A binder for this site on the anaerobic ribonucleoside-triphosphate reductase-activating protein from Bacillota had to fit a surface built mostly of loops. Nonpolar side chains lay there among charged residues and exposed backbone groups, so the chemical problem was to cover the former without leaving the latter stripped of water and short of partners. All structures and changes in binding described here were computational predictions, and none was measured in the laboratory.

Target sequence: MSTVRISGVKKHSSVNGPGVRYVLFFQGCPHNCPGCQNPETHDPMGGTERDTADVIREILQTKYLDGLTFSGGDPLMQPQAVIEIADAAKKAGLNIWLYTGWTFEQILKGAAGETAKEALTRLDVLVDGPFVEKLKTGRAIWRGSDNQRLIDVQQSLKENKVTELPESKVNQE

Starting minibinder sequence: SLEKEIRRSKKEVLRDIEKLKDKEGKEIMEDLFEEFAKSIEKKRKSGIVSIRAVKVYSRNIRNKAKEVQ

Structure prediction before any mutation:
Amino acid sequence: MSTVRISGVKKHSSVNGPGVRYVLFFQGCPHNCPGCQNPETHDPMGGTERDTADVIREILQTKYLDGLTFSGGDPLMQPQAVIEIADAAKKAGLNIWLYTGWTFEQILKGAAGETAKEALTRLDVLVDGPFVEKLKTGRAIWRGSDNQRLIDVQQSLKENKVTELPESKVNQE
Amino acid sequence: SLEKEIRRSKKEVLRDIEKLKDKEGKEIMEDLFEEFAKSIEKKRKSGIVSIRAVKVYSRNIRNKAKEVQ
């Protein structure tokens, strides 16, 4: 088990993905998006270092969870921790969401490294793309700007092309 | 209106939570309600919350309350 630098945790959240989720806010982000509301998460030496085993233990002890959301800075800056935590959470029946400033295509091409490419295979949903202030929207659920996508990762990998979640599932209709 | 939907959603969530008998589950649901209320207020001030988002967030909580019940 490795370590992970995090800026915070929400053990139970209803506003960071569908259902009730454990949200892990990662420290470190390379994207420097204009208008980012969490600039304190950009410094890779900020936050708190924790053993991934301790994070996993906390997730497994937390009741009434439907899923796990990787958020914060960019979790793909620490992809080994993503893999370890996601594998344990999936074994416990939690679905896995991850927010990143890279696009799905960039990750597959190795732009975030080969370990991040492997981490991608562990996800149910990827919310990809940088925050773009000019495209900021109050109408989009689970994303801040219109360029960002909600990608069905497993279906996209199976079909070898990007498949987004259907609108009905996004809106929980 | 957005304000009307916020009031309605808060009332419905609180009503579902009040029915719960399990102490631990009820405390978790009360924490979720507090997060929901704070998040809506923050997002409303910055202009990035919609009626649809309020409905979706409240549904997350209400569905979980049914499971806890």
């Amino acid at each position: 088990m490795s370590t992970v630098r995090i800026s915070g945790v929400k053990k139970h959240s209803s506003v960071n993905g569908p259902g009730v989720r454990y949200v892990l806010f990662f420290q470190g982000c390379p994207h420097n998006c204009p208008g980012c509301q969490n600039p304190e998460t950009h410094d890779p030496m900020g936050g708190t270092e924790r053993d991934t085993a301790d994070v996993i233990r906390e997730i497994l002890q937390t009741k009434y969870l439907d899923g796990l959301t990787f958020s914060g800075g960019d979790p793909l800056m620490q992809p080994q921790a993503v893999i370890e935590i996601a594998d344990a959470a999936k074994k416990a029946g939690l679905n896995i969401w991850l927010y990143t400033g890279w696009t799905f295509e960039q990750i597959l091409k190795g732009a975030a490294g080969e370990t991040a490419k492997e981490a991608l295979t562990r996800l149910d949903v990827l919310v990809d793309g940088p925050f773009v202030e000019k495209l900021k929207t109050g109408r989009a659920i689970w994303r801040g700007s219109d360029n960002q996508r909600l990608i069905d990762v497993q279906q996209s990998l199976k079909e070898n092309k990007v498949t987004e979640l259907p609108e009905s599932k996004v809106n929980q209709e | 209106s957005l304000e009307k939907e916020i009031r309605r959603s808060k009332k419905e969530v609180l009503r579902d939570i009040e029915k719960l008998k399990d102490k631990e589950g009820k405390e978790i649901m009360e924490d979720l309600f507090e997060e929901f209320a704070k998040s809506i207020e923050k997002k409303r001030k910055s202009g990035i919350v919609s009626i649809r988002a309020v409905k979706v967030y409240s549904r997350n909580i209400r569905n979980k309350a049914k499971e806890v019940q």

The 69-residue binder met the target with its second and third helices and the loop between them. The second helix ran along the target segment from Lys10 to Val20 and reached Lys63 and Tyr64. The third extended from target Ile141 and Trp142 across to Tyr64, while the connecting loop lay beside target Lys136 and Gly138. Each mutation was made in, and compared with, the working design, meaning the best variant up to that step.

## Step 1: L32M

The L32M variant was predicted to engage the target about as strongly as the starting design did. Leu32, in the binder's second helix, rested against target His12, Ser13 and Val20. The more flexible methionine kept His12 and Val20 but let go of Ser13. New contacts elsewhere, including a hydrogen bond from binder Ser46 to target Gln37, brought no net benefit, and leucine was retained.

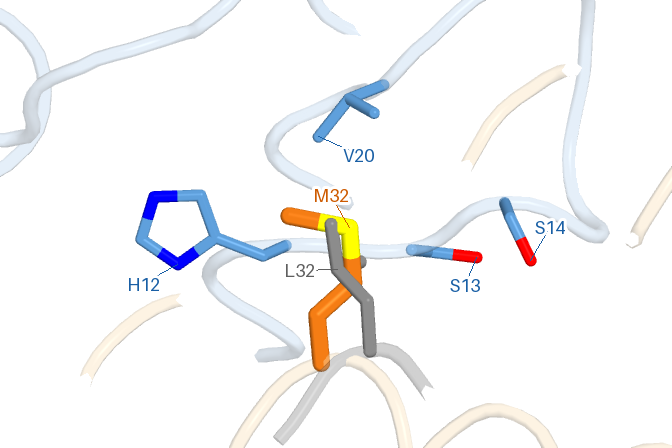
L32M is shown with the old side chain in gray, the new one in orange, and target His12, Ser13, Ser14 and Val20 in blue. The close-ups each come from a single predicted structure, whose polar contacts are dashed; the text goes by what most predictions agree on, which may be fewer bonds.

## Step 2: I28L

In the model, the I28L variant looked like neither a better nor a worse binder than the working design. Ile28, also in the binder's second helix, lay against target His12 and Tyr64, and leucine reached both residues. The two isomers offer similar nonpolar bulk, so the position of the branch apparently mattered little. Isoleucine stayed.

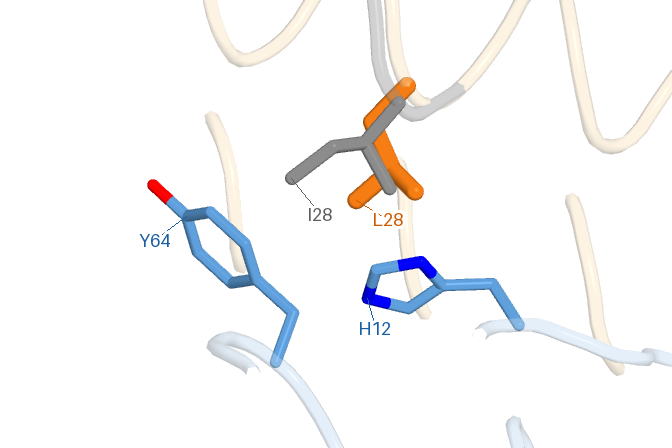
I28L is shown beside target His12 and Tyr64.

## Step 3: L32I

Predicted affinity was essentially unaltered by L32I, which was set aside. Like methionine, isoleucine touched target His12 and Val20 but not Ser13. Binder Glu35 lost its hydrogen bonds to target Ser13 and the Ser14 backbone, while binder Ser39 gained one to target Lys10. Position 32 thus seemed to accept nonpolar side chains of similar size but different shape.

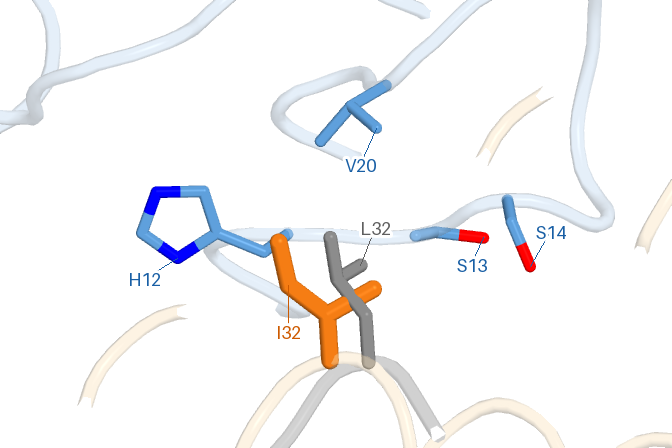
L32I appears with target His12, Ser13, Ser14 and Val20.

## Step 4: G25A

G25A was computed to be affinity-enhancing. Gly25, in the binder's second helix, had only grazed target Tyr64, whereas the alanine methyl group settled against it. Binder Asp22 also gained a hydrogen bond to this tyrosine and Glu24 came into contact with it, although binder Lys64 lost its hold there.

The methyl group probably filled a small gap beside the ring. Alanine also favors helical structure more than glycine does, which may have steadied this part of the binder. The mutation was carried forward.

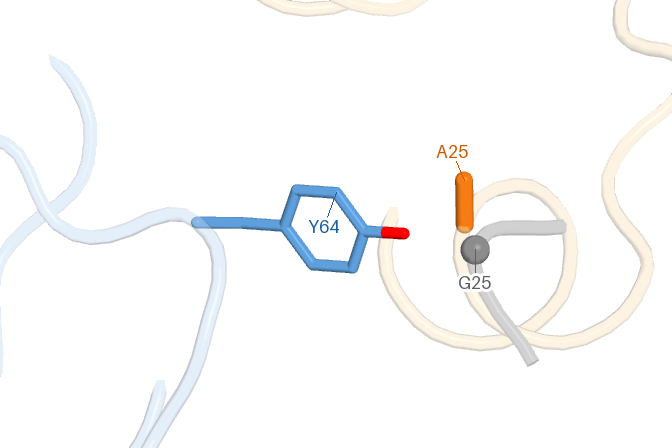
G25A is shown next to target Tyr64.

## Step 5: V56H

When V56H was examined, predicted binding was diminished relative to the working design, which now contained Ala25. Val56, in the binder's third helix, had fitted against target Ile141, Trp142 and Asn171. Histidine kept only Ile141 and Trp142, and nearby binder Arg52 lost its salt bridge to target Glu167 and its hydrogen bonds to Asn171 and the Arg139 backbone. The larger, more polar ring may have suited this nonpolar patch poorly and disturbed its neighbors. Valine was kept.

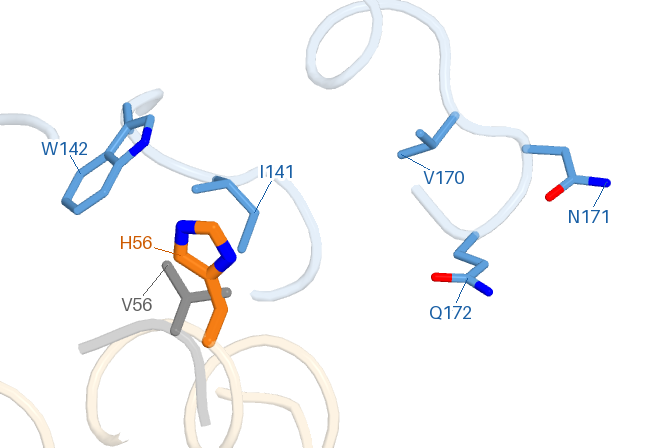
V56H is drawn among target Ile141, Trp142, Val170, Asn171 and Gln172.

## Step 6: S50T

According to the prediction, the S50T variant bound much as the working design did. Ser50, in the binder's connecting loop, formed a hydrogen bond to the backbone of target Gly138. Threonine, which also bears a hydroxyl group, preserved that bond and added packing against Gly138 and Arg139. The extra methyl group offered no evident advantage, so serine remained.

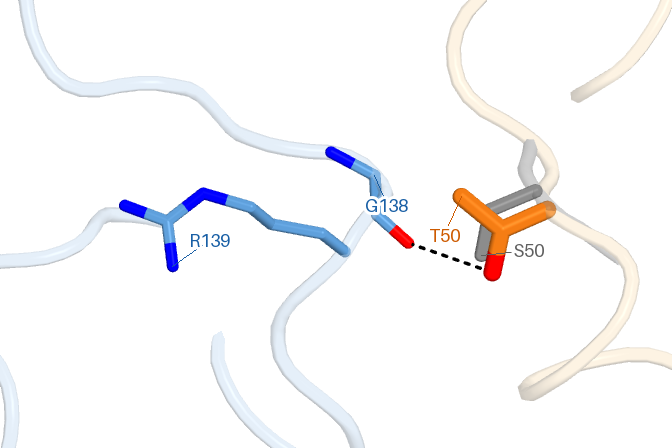
S50T is shown with target Gly138 and Arg139.

## Step 7: I48V

As modelled, the I48V variant engaged the target about as strongly as the working design did. Ile48, in the same binder loop, leaned on target Lys136, and the shorter valine still reached it. The additional carbon of isoleucine therefore appeared dispensable, but its removal gained nothing and was not adopted.

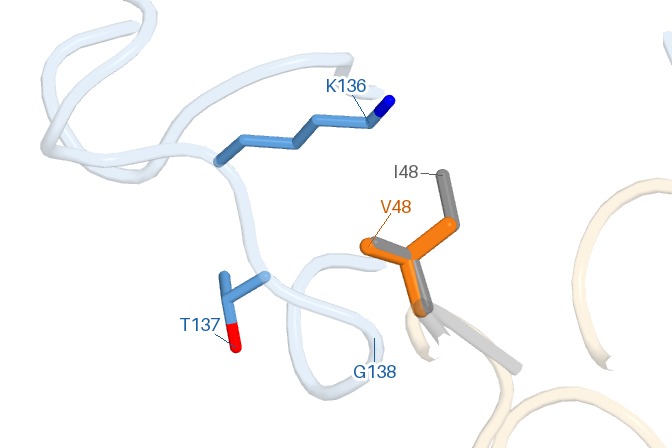
I48V appears beside target Lys136, Thr137 and Gly138.

## Step 8: R52P

The R52P variant looked, by prediction, like neither a better nor a worse binder than the working design. Arg52, near the start of the binder's third helix, touched target Ile141, paired with Glu167, and formed hydrogen bonds to Asn171 and the Arg139 backbone. Proline merely brushed Ile141 and Asn171.

The contacts alone did not explain this tolerance. Exposed polar interactions compete with water and may have contributed little, and proline is often accommodated in the first turn of a helix. Arginine was retained.

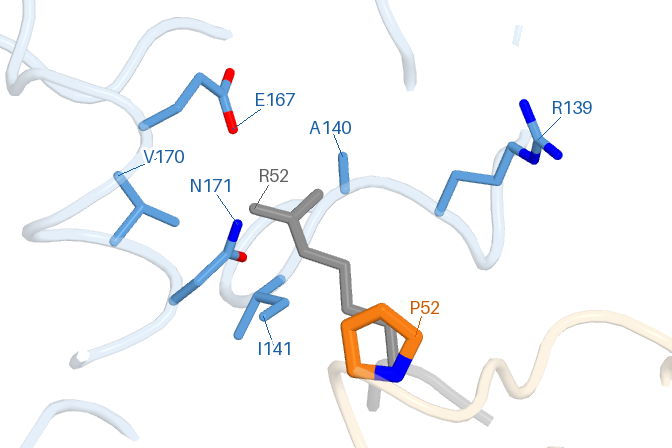
R52P is drawn with target Arg139, Ala140, Ile141, Glu167, Val170 and Asn171.

## Step 9: I48E

With I48E, computed affinity remained about the same. Glutamate kept the contact that isoleucine had made with target Lys136 and added a salt bridge to it, while binder Asn60 lost a hydrogen bond to target Gln172. The cost of partly dehydrating the paired charges may have offset their attraction. The working design was left unchanged.

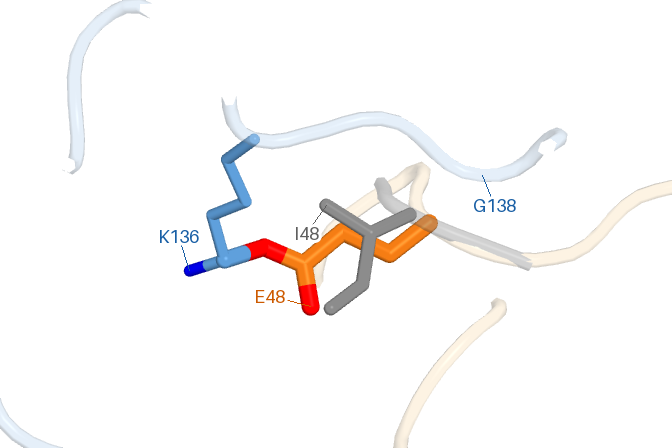
I48E is shown with target Lys136 and Gly138.

## Step 10: I48L

I48L was predicted to be affinity-neutral and was not taken forward. Leucine lay against target Lys136 just as isoleucine had, with no change elsewhere. Together with the valine and glutamate variants, this suggested that the loop position was fairly indifferent to both branching and negative charge.

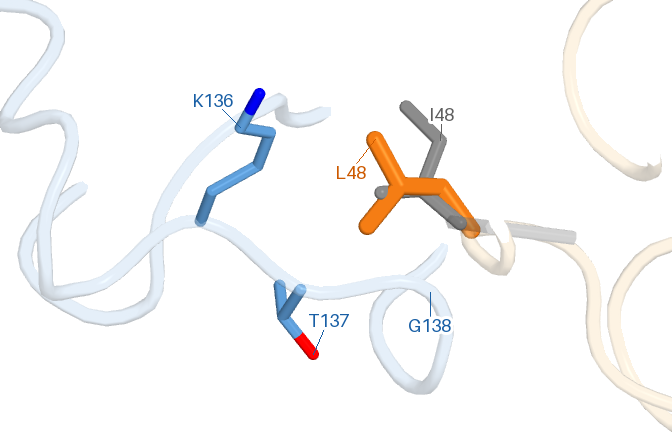
I48L appears with target Lys136, Thr137 and Gly138.

## Step 11: V68I

The next step examined V68I, which left modelled binding largely unaffected. Val68, at the end of the binder's third helix, contacted target Tyr64, as did isoleucine. Binder Lys64 regained its hydrogen bond to that tyrosine's backbone, while binder Glu24 lost contact with the same residue. Added bulk here seemed only to redistribute the contacts, and valine stayed.

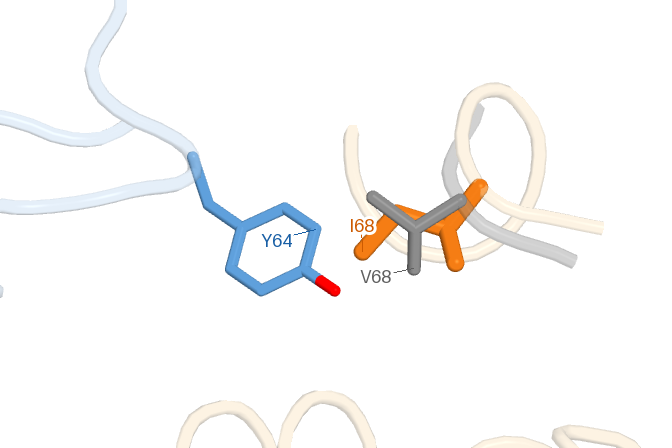
V68I is shown next to target Tyr64.

## Step 12: E67V

According to the prediction, the E67V variant bound no differently from the working design. Glu67, in the binder's third helix, sat close to the like charge of target Asp66. Valine removed that pairing but made no lasting target contact of its own. The repulsion was perhaps already weak through screening by water, and the mutation was not kept.

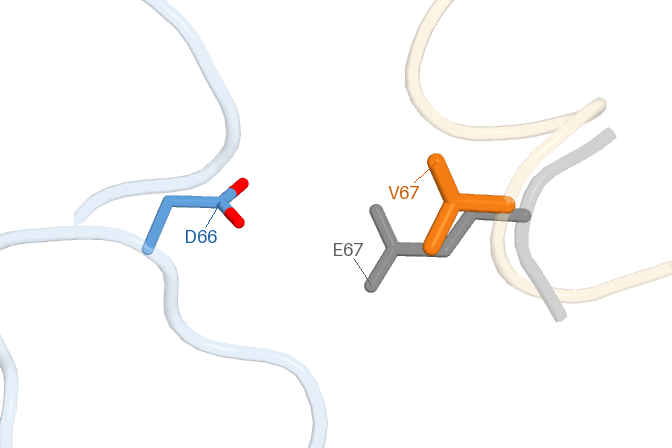
E67V is drawn with target Asp66.

## Step 13: S39L

The S39L variant was predicted to engage the target more strongly than the working design did. Ser39, in the binder's second helix, already touched target Val15, and leucine kept the same partner. A larger hydrocarbon side chain probably covered the valine more effectively than the small, polar serine could.

Changes along the third helix may also have contributed. Binder Tyr57 gained a hydrogen bond to the backbone of target Trp142, binder Asn60 met the same tryptophan, and binder Arg59 reached target Glu173, although some contacts with target Ser14 and Gln172 were lost. The working design became G25A+S39L.

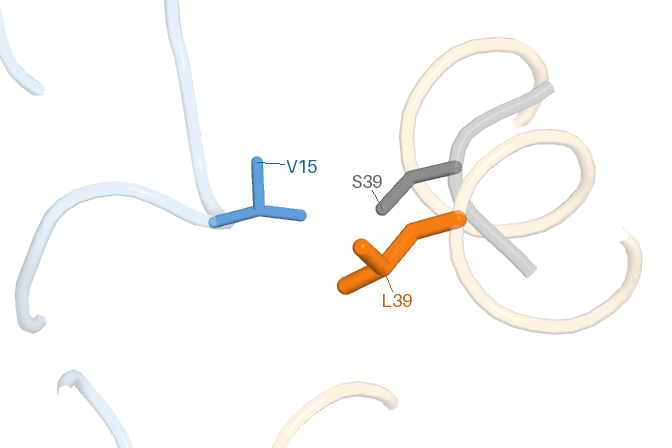
S39L is shown beside target Val15.

## Step 14: S58A

Expected affinity was essentially unaltered by S58A. Neither serine nor alanine at this position in the binder's third helix made sustained contact with the target. The recently gained contacts of binder Tyr57 with the target Trp142 backbone and of binder Arg59 with target Glu173 disappeared without evident cost, suggesting that they were not the main source of the preceding gain. Serine was retained.

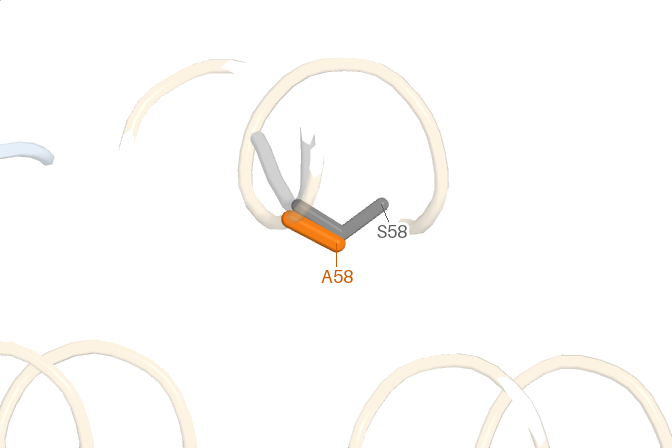
S58A is shown with no target residue near enough to be drawn.

## Step 15: I28N

I28N was computed to be strongly affinity-reducing and was rejected. Binder Ile28 had supplied nonpolar contact to target His12 and Tyr64. Asparagine still touched the tyrosine but exchanged the packing against histidine for a hydrogen bond. Elsewhere, binder Glu35 gained a salt bridge to target Lys10, while some contacts with target Trp142 and Glu173 were lost.

Since leucine had been tolerated here, the likeliest cause was the loss of hydrophobic bulk, perhaps compounded by asparagine's weak helical preference. The new polar interactions apparently could not compensate.

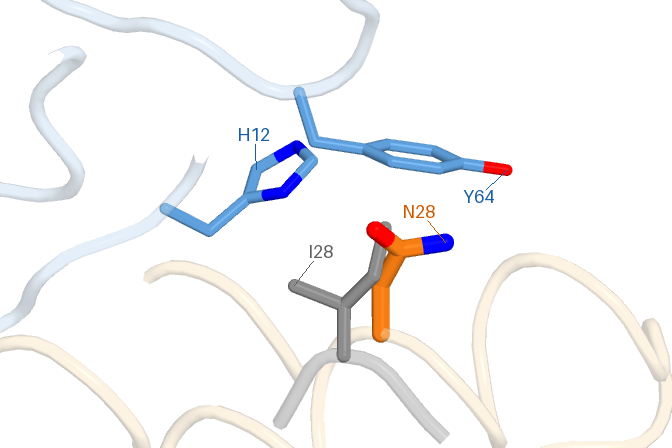
I28N appears with target His12 and Tyr64.

## Step 16: A53V

When A53V was examined, predicted binding was about the same as for the working design. Ala53, early in the binder's third helix, made only glancing contact with target Gly138 and Ile141. Valine rested against Arg139 and Ile141, while binder Arg59 lost contact with target Glu173. There seemed to be room for the larger side chain but little reward for it, so alanine stayed.

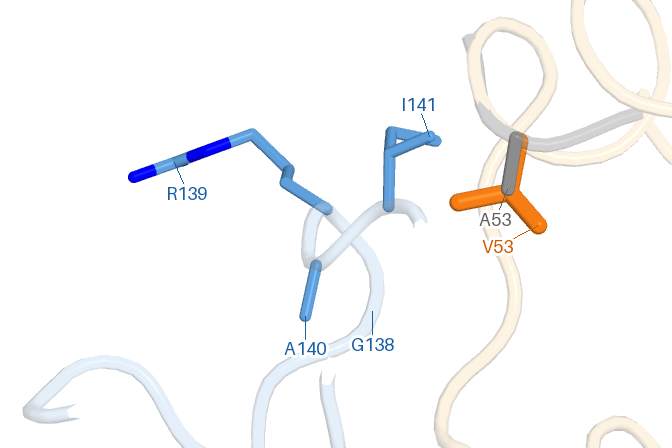
A53V is drawn among target Gly138, Arg139, Ala140 and Ile141.

## The resulting design and its interface

The best design overall was G25A+S39L, which was predicted to bind far better than the starting design.

Final sequence: SLEKEIRRSKKEVLRDIEKLKDKEAKEIMEDLFEEFAKLIEKKRKSGIVSIRAVKVYSRNIRNKAKEVQ

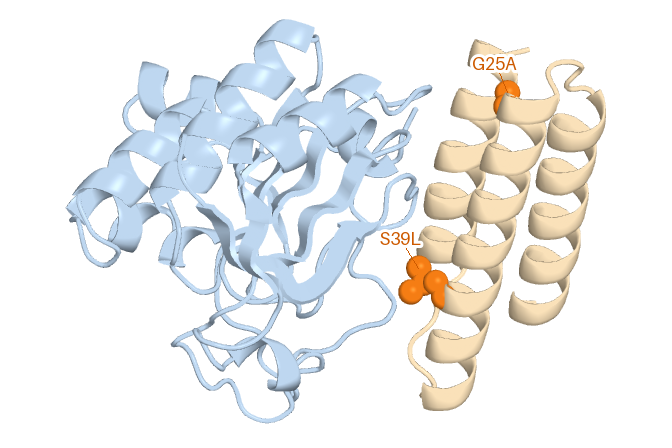
The whole final complex is shown with the target in pale blue, the binder in pale orange, and the side chains introduced by G25A+S39L as orange spheres.

The predictions favored a nonpolar face along the binder's second helix: alanine at 25 against target Tyr64, isoleucine or leucine at 28 against His12 and Tyr64, leucine, methionine or isoleucine at 32 against His12 and Val20, and leucine at 39 over Val15. On the third helix, they preferred compact valine to histidine at 56, beside target Ile141 and Trp142.

Polar contacts accompanied this packing. Binder Glu35 formed hydrogen bonds to target Ser13 and the Ser14 backbone, binder Asn60 did so to the backbone of target Ser14, Gly17 and Gly19, and binder Lys64 paired with target Asp66. These residues, like binder Tyr57 against target Val15 and Trp142, were never mutated, so their importance remained an inference from the model.

Binder positions 48, 50, 52, 53, 58, 67 and 68 tolerated the mutations tried, and neither adding a salt bridge nor removing a like-charge pair improved predicted binding. Overall, the predictions favored covering the target's nonpolar side chains with aliphatic, helix-compatible residues, and avoiding polar replacements such as histidine at 56 and, above all, asparagine at 28.